The target is ciliary-associated calcium-binding coiled-coil protein 1 isoform X3, from Marmota.

Target sequence: METSLGTTPVGSTPEAEKDTELQEHEKILSSDFLSMDQITDLLKENVDGIQEKMGTFLNFRHLQTCLKEGILLDYYVSGFLWAKGMEFSITQYSKFMTLLDMLLHNLRTLHMSLEDSIKWLGEVMAEIGPTRSQKNEEQNVFNIEQANAIIDYLKISLFQHYRLYEFLFFSTREEIVIGTEQKLL

Starting minibinder sequence: SKDEKKEKIKEQLKVLDEFEEELIDLLEKLEKKGGDDEKGKIEIKFLESFLKYIRKYKKPLKKKFQ

The two are predicted to dock like this:
């Protein structure tokens, strides 16, 4: 006996979960790290203006004393400038910057290893790249040349020096960023 | 105690010095291999970013250690 619904698949995955949270890969396609307005504002600026506005948009407030904020700002600004050199569309800027943020989140929050991060990127690029046959090219965010360029960029800017970013996030040197008085027994 | 704080700063400086030396060595190797192509320029820029902030963070620690 089967019905059009079969079992109640909702029992293991409540519809509230579907209504409020998207799958990891759909979050890249549906959420924005930077808004279209923010990207438009950045495109009006020279390099110094981009750095200043990006810091404001990302709410970096301790740039003069925090190693983490300084390096992260340069990571995002460098990515934006690279995307500008690639002449990405506004939508492509948005998805690329979101990808940059998710790669750091995977490392900082999920403790993703280098190997797993590379695998994750490959899976995501296969989902938003040209490998899916779509009737509308706008649903293919990046063509194959752009997808390969993004992978090559990330190999150089993040993956080849992944240990530096691991040091930034996970060293026992949280004191490097804090630098405050602490009581010791 | 003051001695424990100075020892922590000394340890932090030692780690940062080692990291700085590694970054300088990587930059030297990249510049010798010809950092003129786009891949080389990108890599140098990220390594210089790390080096810049490591040095900026070291300055106040060095003053506290003296």
């Amino acid at each position: 006996m089967e019905t059009s619904l079969g079992t109640t698949p909702v029992g293991s995955t409540p519809e509230a979960e579907k209504d409020t949270e998207l799958q990891e890969h759909e979050k890249i396609l549906s959420s924005d790290f930077l808004s279209m307005d923010q990207i438009t504002d950045l495109l009006k600026e020279n390099v110094d203006g981009i750095q200043e506005k990006m810091g404001t948009f990302l709410n970096f407030r301790h740039l003069q004393t925090c190693l983490k904020e300084g390096i992260l700002l340069d990571y995002y600004v460098s990515g934006f400038l690279w995307a500008k050199g690639m002449e990405f569309s506004i939508t492509q800027y948005s998805k690329f910057m979101t990808l940059l943020d998710m790669l750091l989140h995977n490392l900082r929050t999920l403790h993703m290893s280098l190997e797993d991060s590379i695998k994750w990127l490959g899976e995501v690029m296969a989902e938003i790249g040209p490998t899916r046959s779509q009737k509308n090219e706008e649903q293919n965010v990046f063509n194959i040349e752009q997808a390969n360029a993004i992978i090559d960029y990330l190999k150089i800017s993040l993956f080849q020096h992944y240990r530096l970013y691991e040091f930034l996030f996970f060293s026992t040197r949280e004191e490097i960023v804090i630098g405050t008085e602490q009581k010791l027994l | 105690s003051k001695d424990e704080k100075k020892e922590k700063i000394k340890e932090q400086l030692k780690v940062l010095d080692e990291f700085e030396e590694e970054l300088i060595d990587l930059l030297e190797k990249l510049e010798k291999k010809g950092g003129d192509d786009e891949k080389g320029k990108i890599e140098i820029k990220f390594l210089e970013s790390f080096l810049k902030y490591i040095r900026k963070y070291k300055k106040p620690l060095k003053k506290k250690f003296q």

All structures here are modeled, so every effect on binding is a prediction rather than a measurement.

## Candidate 1: K39V

From what the model says, K39V likely diminishes binding relative to the starting design. Lys39, on the binder's second helix, rests against target Ile156. The valine variant cannot be placed reliably on the target, so there are no new contacts to explain the loss. Lys39 stays.

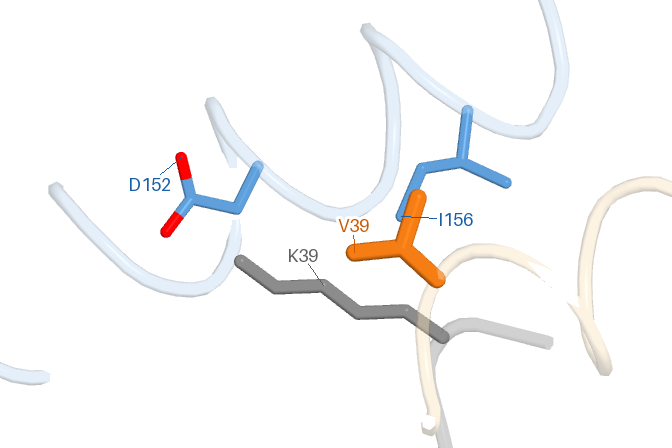
K39V is shown with the old side chain in gray, the new one in orange, and target Asp152 and Ile156 in blue. Here and below, any dashes link polar atoms that lie close in one sampled model; the text counts only contacts that most of the models share.

## Candidate 2: F19A/Y53R

The predicted affinity of the F19A/Y53R variant comes out ahead of the starting design's. On the first helix, Ala19 keeps the phenylalanine's contact with target Phe167 but loses Leu164. On the second, Arg53 lies against target Gly70 and Ile71 as the tyrosine did, and adds a hydrogen bond to the Gly70 backbone. It also forms a salt bridge with target Asp74, while binder Lys52 loses its own. These polar bonds plausibly explain the gain, though neither mutation is tested alone. Both carry forward.

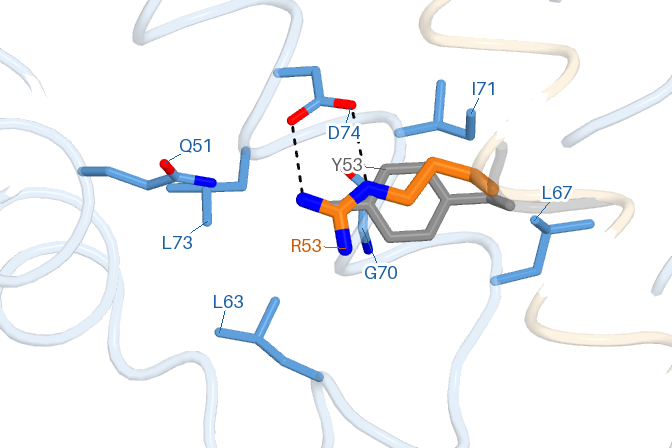
Y53R is shown with target residues including Gly70, Ile71 and Asp74.

## Candidate 3: L23M/F46Y

With L23M/F46Y, the binder is expected to bind less tightly than the best design so far. Binder Leu23 touches target Leu164, and binder Phe46 sits among target Tyr75, Ser78, Tyr153 and Ser157. An added hydroxyl may fit poorly there, but with paired mutations and no dependable placement, the cause is unresolved. Neither is kept.

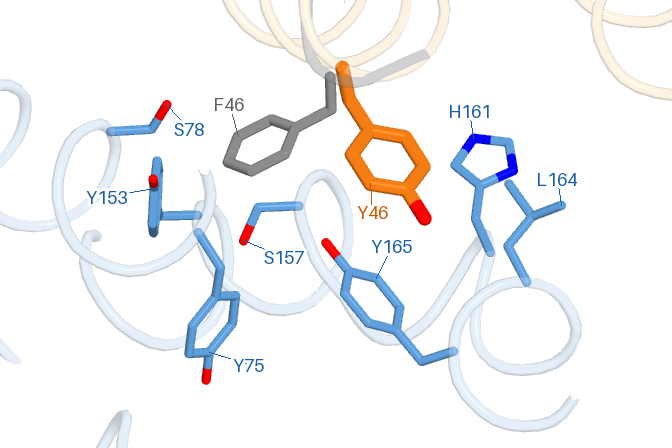
F46Y, overlaid on the earlier design's pose, is shown near target Tyr75, Ser78, Tyr153 and Ser157.

## Candidate 4: K8R/L26D

Computed against the best design so far, K8R/L26D is positive for binding. Both positions are on the first helix. Neither lysine nor arginine at position 8 holds a lasting target contact, and neither does Asp26, which replaces a leucine that only grazed target His161. The binder shifts, and its Leu23 leaves target Leu164 while its Glu43 loses a hydrogen bond to target His161. The contacts do not explain the gain. Both mutations carry forward.

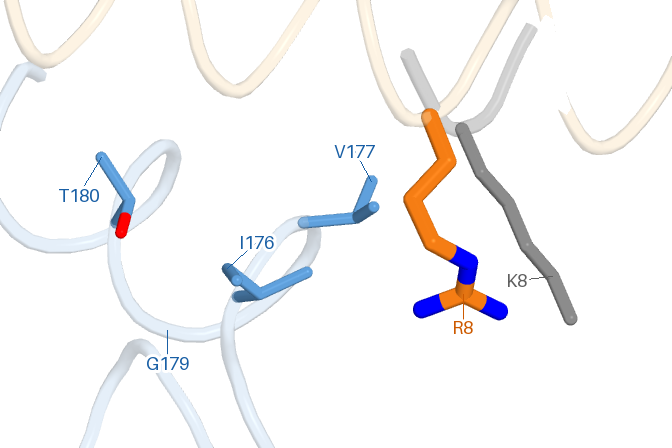
K8R is shown with target Ile176, Val177, Gly179 and Thr180.

## Candidate 5: K39Y/I42F

The model suggests that K39Y/I42F greatly diminishes binding. Tyr39 trades the lysine's contact with target Ile156 for Trp82 and Tyr153, and hydrogen bonds to the backbone of Asp152 and Tyr153. Binder position 42 moves from target Tyr153 to Leu81. Two large rings a helical turn apart may be hard to accommodate despite the new contacts. Both mutations are dropped.

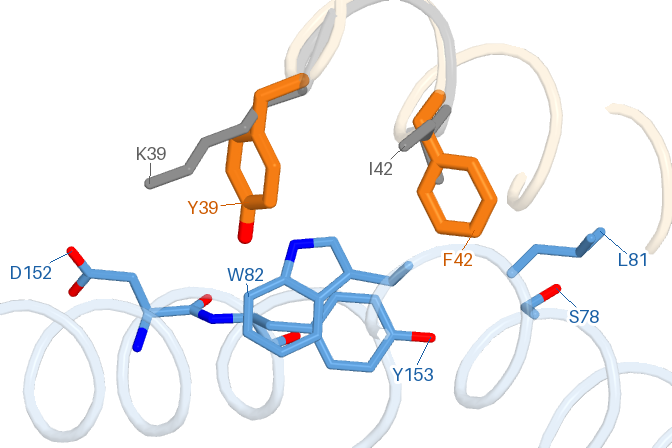
K39Y/I42F is shown with the old binder overlaid on the new pose, near target Leu81, Trp82, Asp152 and Tyr153.

## Candidate 6: K39E/K56L

The modeled affinity of the K39E/K56L variant falls behind that of the best design so far. Glu39 still reaches target Ile156, but brings a negative charge close to target Asp152. Farther along the second helix, Leu56 cannot make the lysine's hydrogen bond to target Gln64, and the binder shifts. Repulsion and the lost bond could each contribute, and both lysines stay.

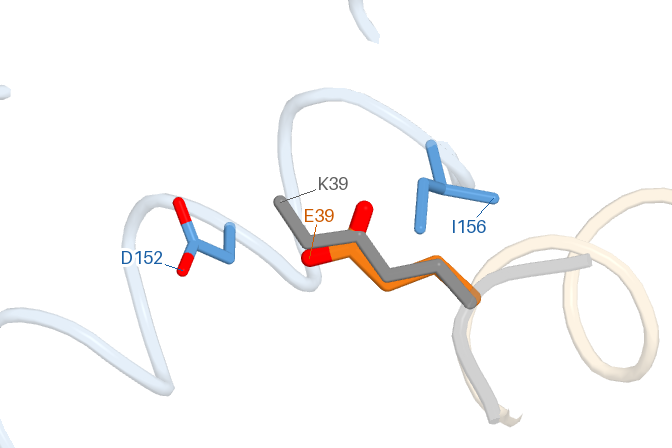
K39E is shown with target Asp152 and Ile156.

## Candidate 7: K39G/R53A

With K39G/R53A, the binder is expected to bind much less tightly. Gly39 hardly reaches target Ile156, and glycine tends to destabilize helices. Ala53 retains target Ile71 but gives up the bonds to Gly70 and Asp74. As the binder resettles, its Glu22, Leu23 and Glu43 engage target Arg163, Leu164 and His161 respectively, apparently without making up the loss. Neither mutation is kept.

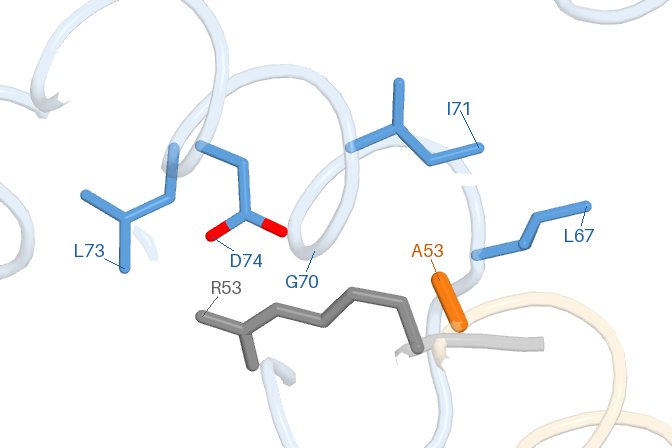
R53A is shown with target residues including Gly70, Ile71 and Asp74.

## Candidate 8: I42F/F46I

The computed outcome for I42F/F46I is strongly negative for binding. In the best design so far, binder Ile42 and Phe46 both meet target Tyr153, and Phe46 also meets target Ser78 and Ser157. Swapping them preserves composition but yields no trustworthy model of the complex, suggesting that where the bulk sits matters. As in candidate 5, the share due to I42F is unknown. The swap is dropped.

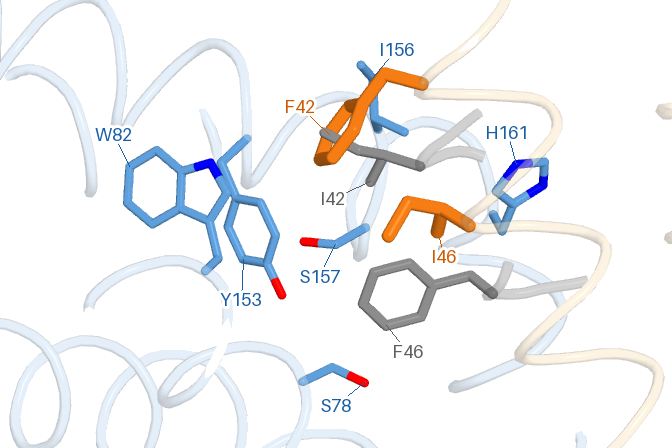
I42F/F46I is shown with target residues including Ser78, Trp82, Tyr153 and Ser157.

## Candidate 9: Y57S

According to the model, Y57S likely weakens binding. Binder Tyr57, late in the second helix, leans on target Leu67. Serine keeps that contact but presumably covers less of the leucine's nonpolar surface. Tyr57 stays.

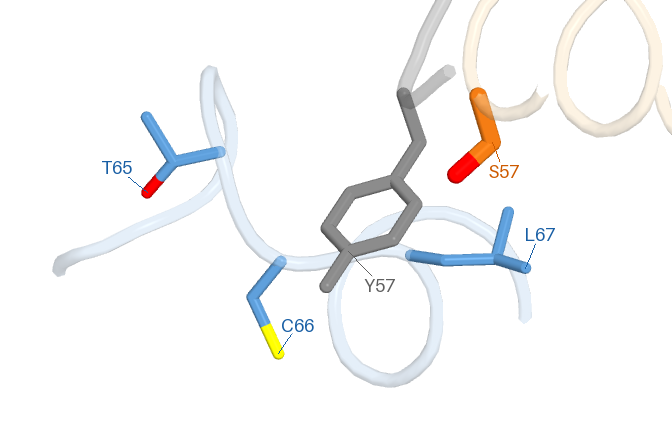
Y57S is shown with target Thr65, Cys66 and Leu67.

## Candidate 10: F50M

The predicted affinity of the F50M variant comes out far ahead of the best design so far. Midway along the second helix, Phe50 touches target Ile71, His161, Leu164 and Tyr165, whereas Met50 keeps only Ile71 and Tyr165. Elsewhere, binder Glu18 gains a salt bridge to target Arg163, and binder Ala19 and Leu30 meet target Leu164 and Ile156 respectively. The slimmer, flexible methionine may let the first helix settle closer. F50M carries forward.

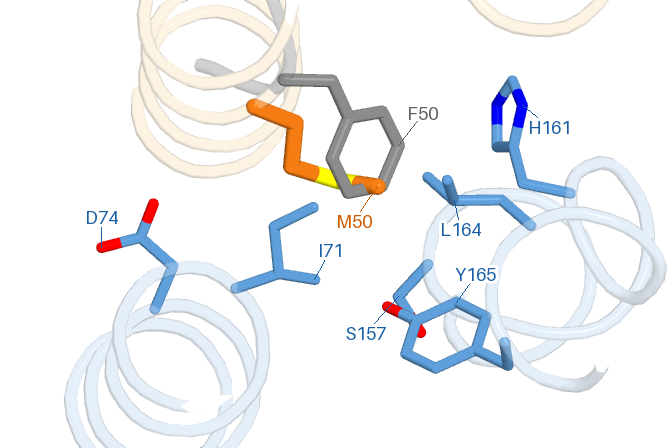
F50M is shown with target residues including Ile71, His161, Leu164 and Tyr165.

## Candidate 11: I42H/F46L

With I42H/F46L, the binder is expected to bind about as tightly as the Met50 design. His42 keeps target Leu81 and Trp82 but loses Ser78, and Leu46 keeps target Asp74, Ser78 and Ser157 but loses Tyr75. Binder Lys39 leaves target Trp82 and Met86. A new hydrogen bond from binder Gln12 to the target Thr172 backbone and contact between binder Pro60 and target Ile176 may compensate. The pair is not adopted.

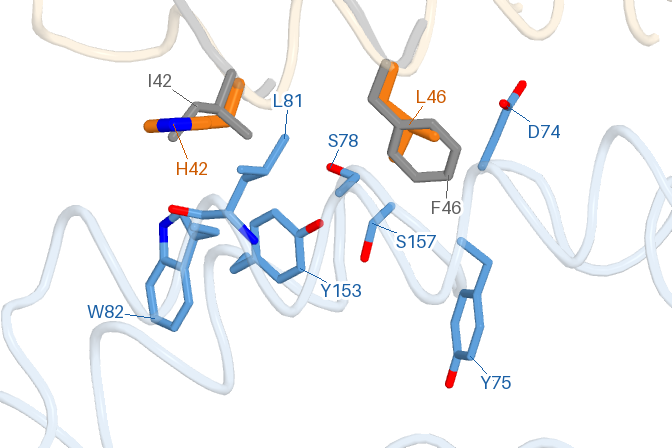
I42H/F46L is shown with target residues including Tyr75, Ser78, Leu81 and Trp82.

## Candidate 12: F46M

Computed against the best design so far, F46M is essentially flat for binding. Met46 stays on target Asp74 but exchanges Tyr75, Ser78 and Ser157 for Val77 and Leu81. The binder shifts, losing the packing of its Leu30 and Lys39, while its Val15, Glu22 and Ile42 gain target Arg163, His161 and Val47 respectively. The exchanges appear to cancel, and Phe46 stays.

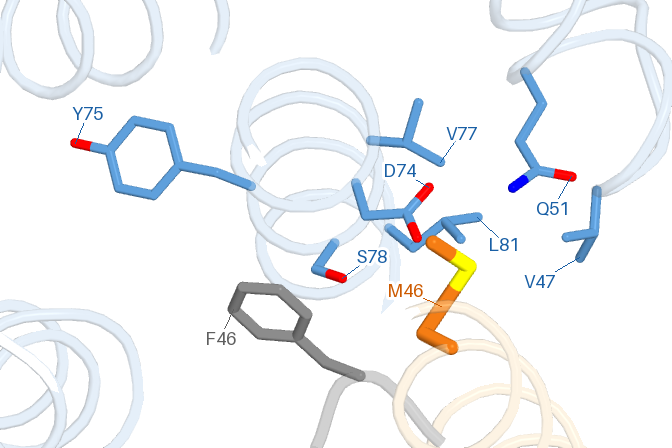
F46M is shown with target residues including Asp74, Val77 and Leu81.

## Candidate 13: L16I/K56Q

From what the model says, L16I/K56Q likely has little effect on binding. On the first helix, Ile16 meets target Phe167 as the similarly nonpolar leucine did. Gln56 loses the lysine's hydrogen bond to the target Gln64 backbone, while binder Tyr57 gains target Phe167. That bond seems dispensable or replaceable. Neither mutation is adopted.

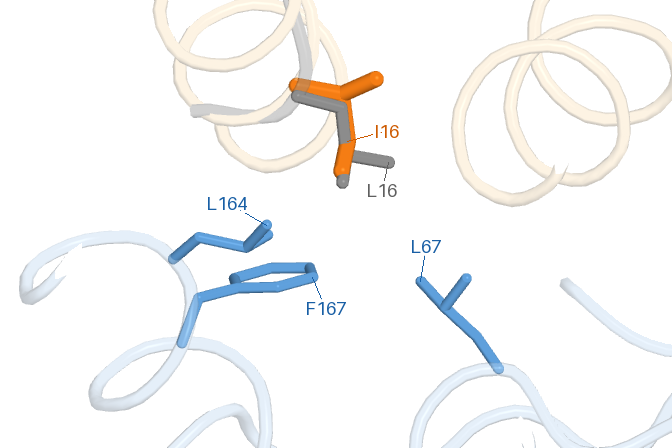
L16I is shown with target Leu67, Leu164 and Phe167.

## Candidate 14: F46L/L47F

The modeled affinity of the F46L/L47F variant comes out about even with the best design so far. Leu46 again loses target Tyr75, while the larger Phe47 keeps target Ile156 and adds His161. That added reach may balance the packing lost at binder Leu30 and Lys39. The pair is not carried forward.

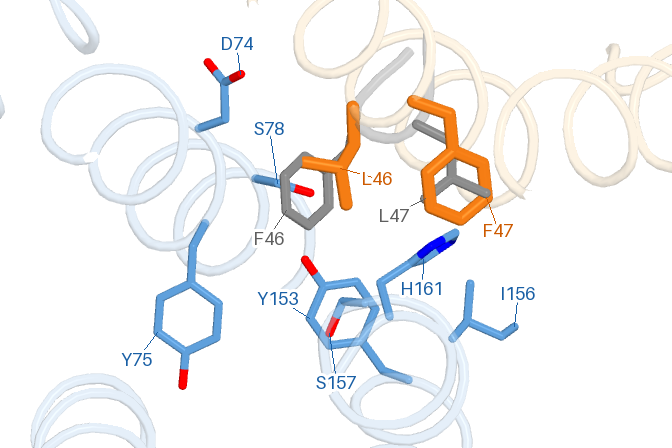
F46L/L47F is shown with target residues including Tyr75, Ile156 and His161.

## Candidate 15: K39A

With K39A, the binder is expected to bind less tightly. In the best design so far, Lys39 lies against target Trp82 and Met86, probably through its long hydrocarbon stem, whereas alanine makes no lasting contact. Binder Leu30, Ile42 and Glu43 also lose target Ile156, Trp82 and Tyr153 respectively, although binder Lys45 gains target Val47. Candidates 11, 12 and 14 lose the same Lys39 contacts without a net cost, so the wider loosening or the missing charge may matter. Lys39 stays.

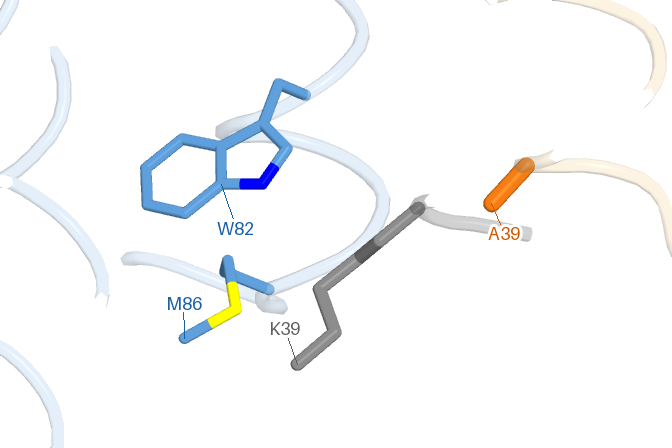
K39A is shown with target Trp82 and Met86.

## Candidate 16: E18Q

The computed outcome for E18Q is about flat for binding. Binder Glu18 forms a salt bridge with target Arg163, which the neutral glutamine only brushes. The bridge therefore seems to add little, perhaps because water competes for both charges. Glu18 stays.

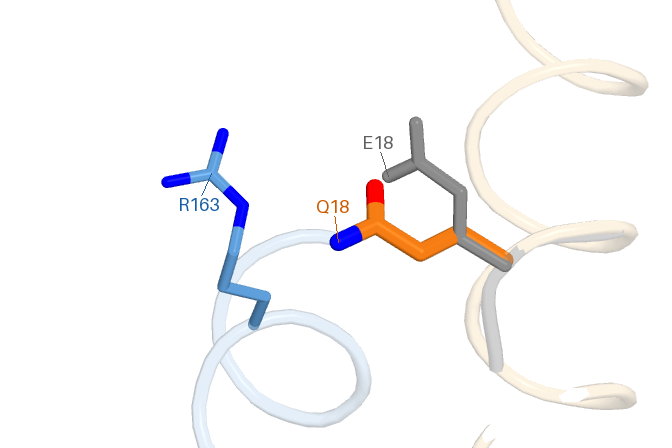
E18Q is shown with target Arg163.

## The final design

The best design overall carries K8R/F19A/L26D/F50M/Y53R and is predicted to bind far better than the starting design, with a confidently modeled interface.

Final sequence: SKDEKKERIKEQLKVLDEAEEELIDDLEKLEKKGGDDEKGKIEIKFLESMLKRIRKYKKPLKKKFQ

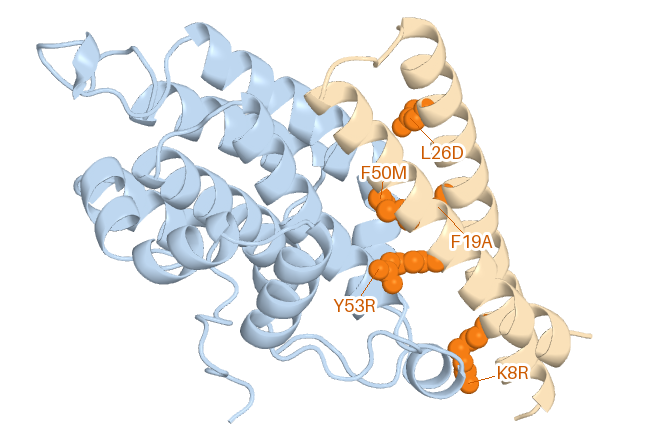
The whole final complex is shown with the target in pale blue, the binder in pale orange and the mutated side chains as orange spheres.

## What the target wants from a binder

The predictions favor an interface centered on the binder's second helix. The clearest preference is for flexible methionine over phenylalanine at position 50, against target Ile71 and Tyr165. They also favor lysine at 39, tyrosine over serine at 57 beside target Leu67, and arginine at 53 bonding to target Gly70 and Asp74, though that last evidence comes from paired mutations. With Met50 present, position 46 accepts nonpolar phenylalanine, methionine or, in the pairs tried, leucine.

On the first helix, the favored design covers target Phe167 and Leu164 with nonpolar Val15, Leu16 and Ala19. Its Arg8 pairs with target Glu174 and its Asp26 hydrogen bonds to target His161, although neither contact is steady when those mutations first appear.

The predictions argue against shortening binder Lys39 to alanine or valine, or Tyr57 to serine. Less certainly, because these come only in pairs, they disfavor negative charge near target Asp152, phenylalanine at binder position 42, tyrosine or isoleucine at 46, and alanine at 53.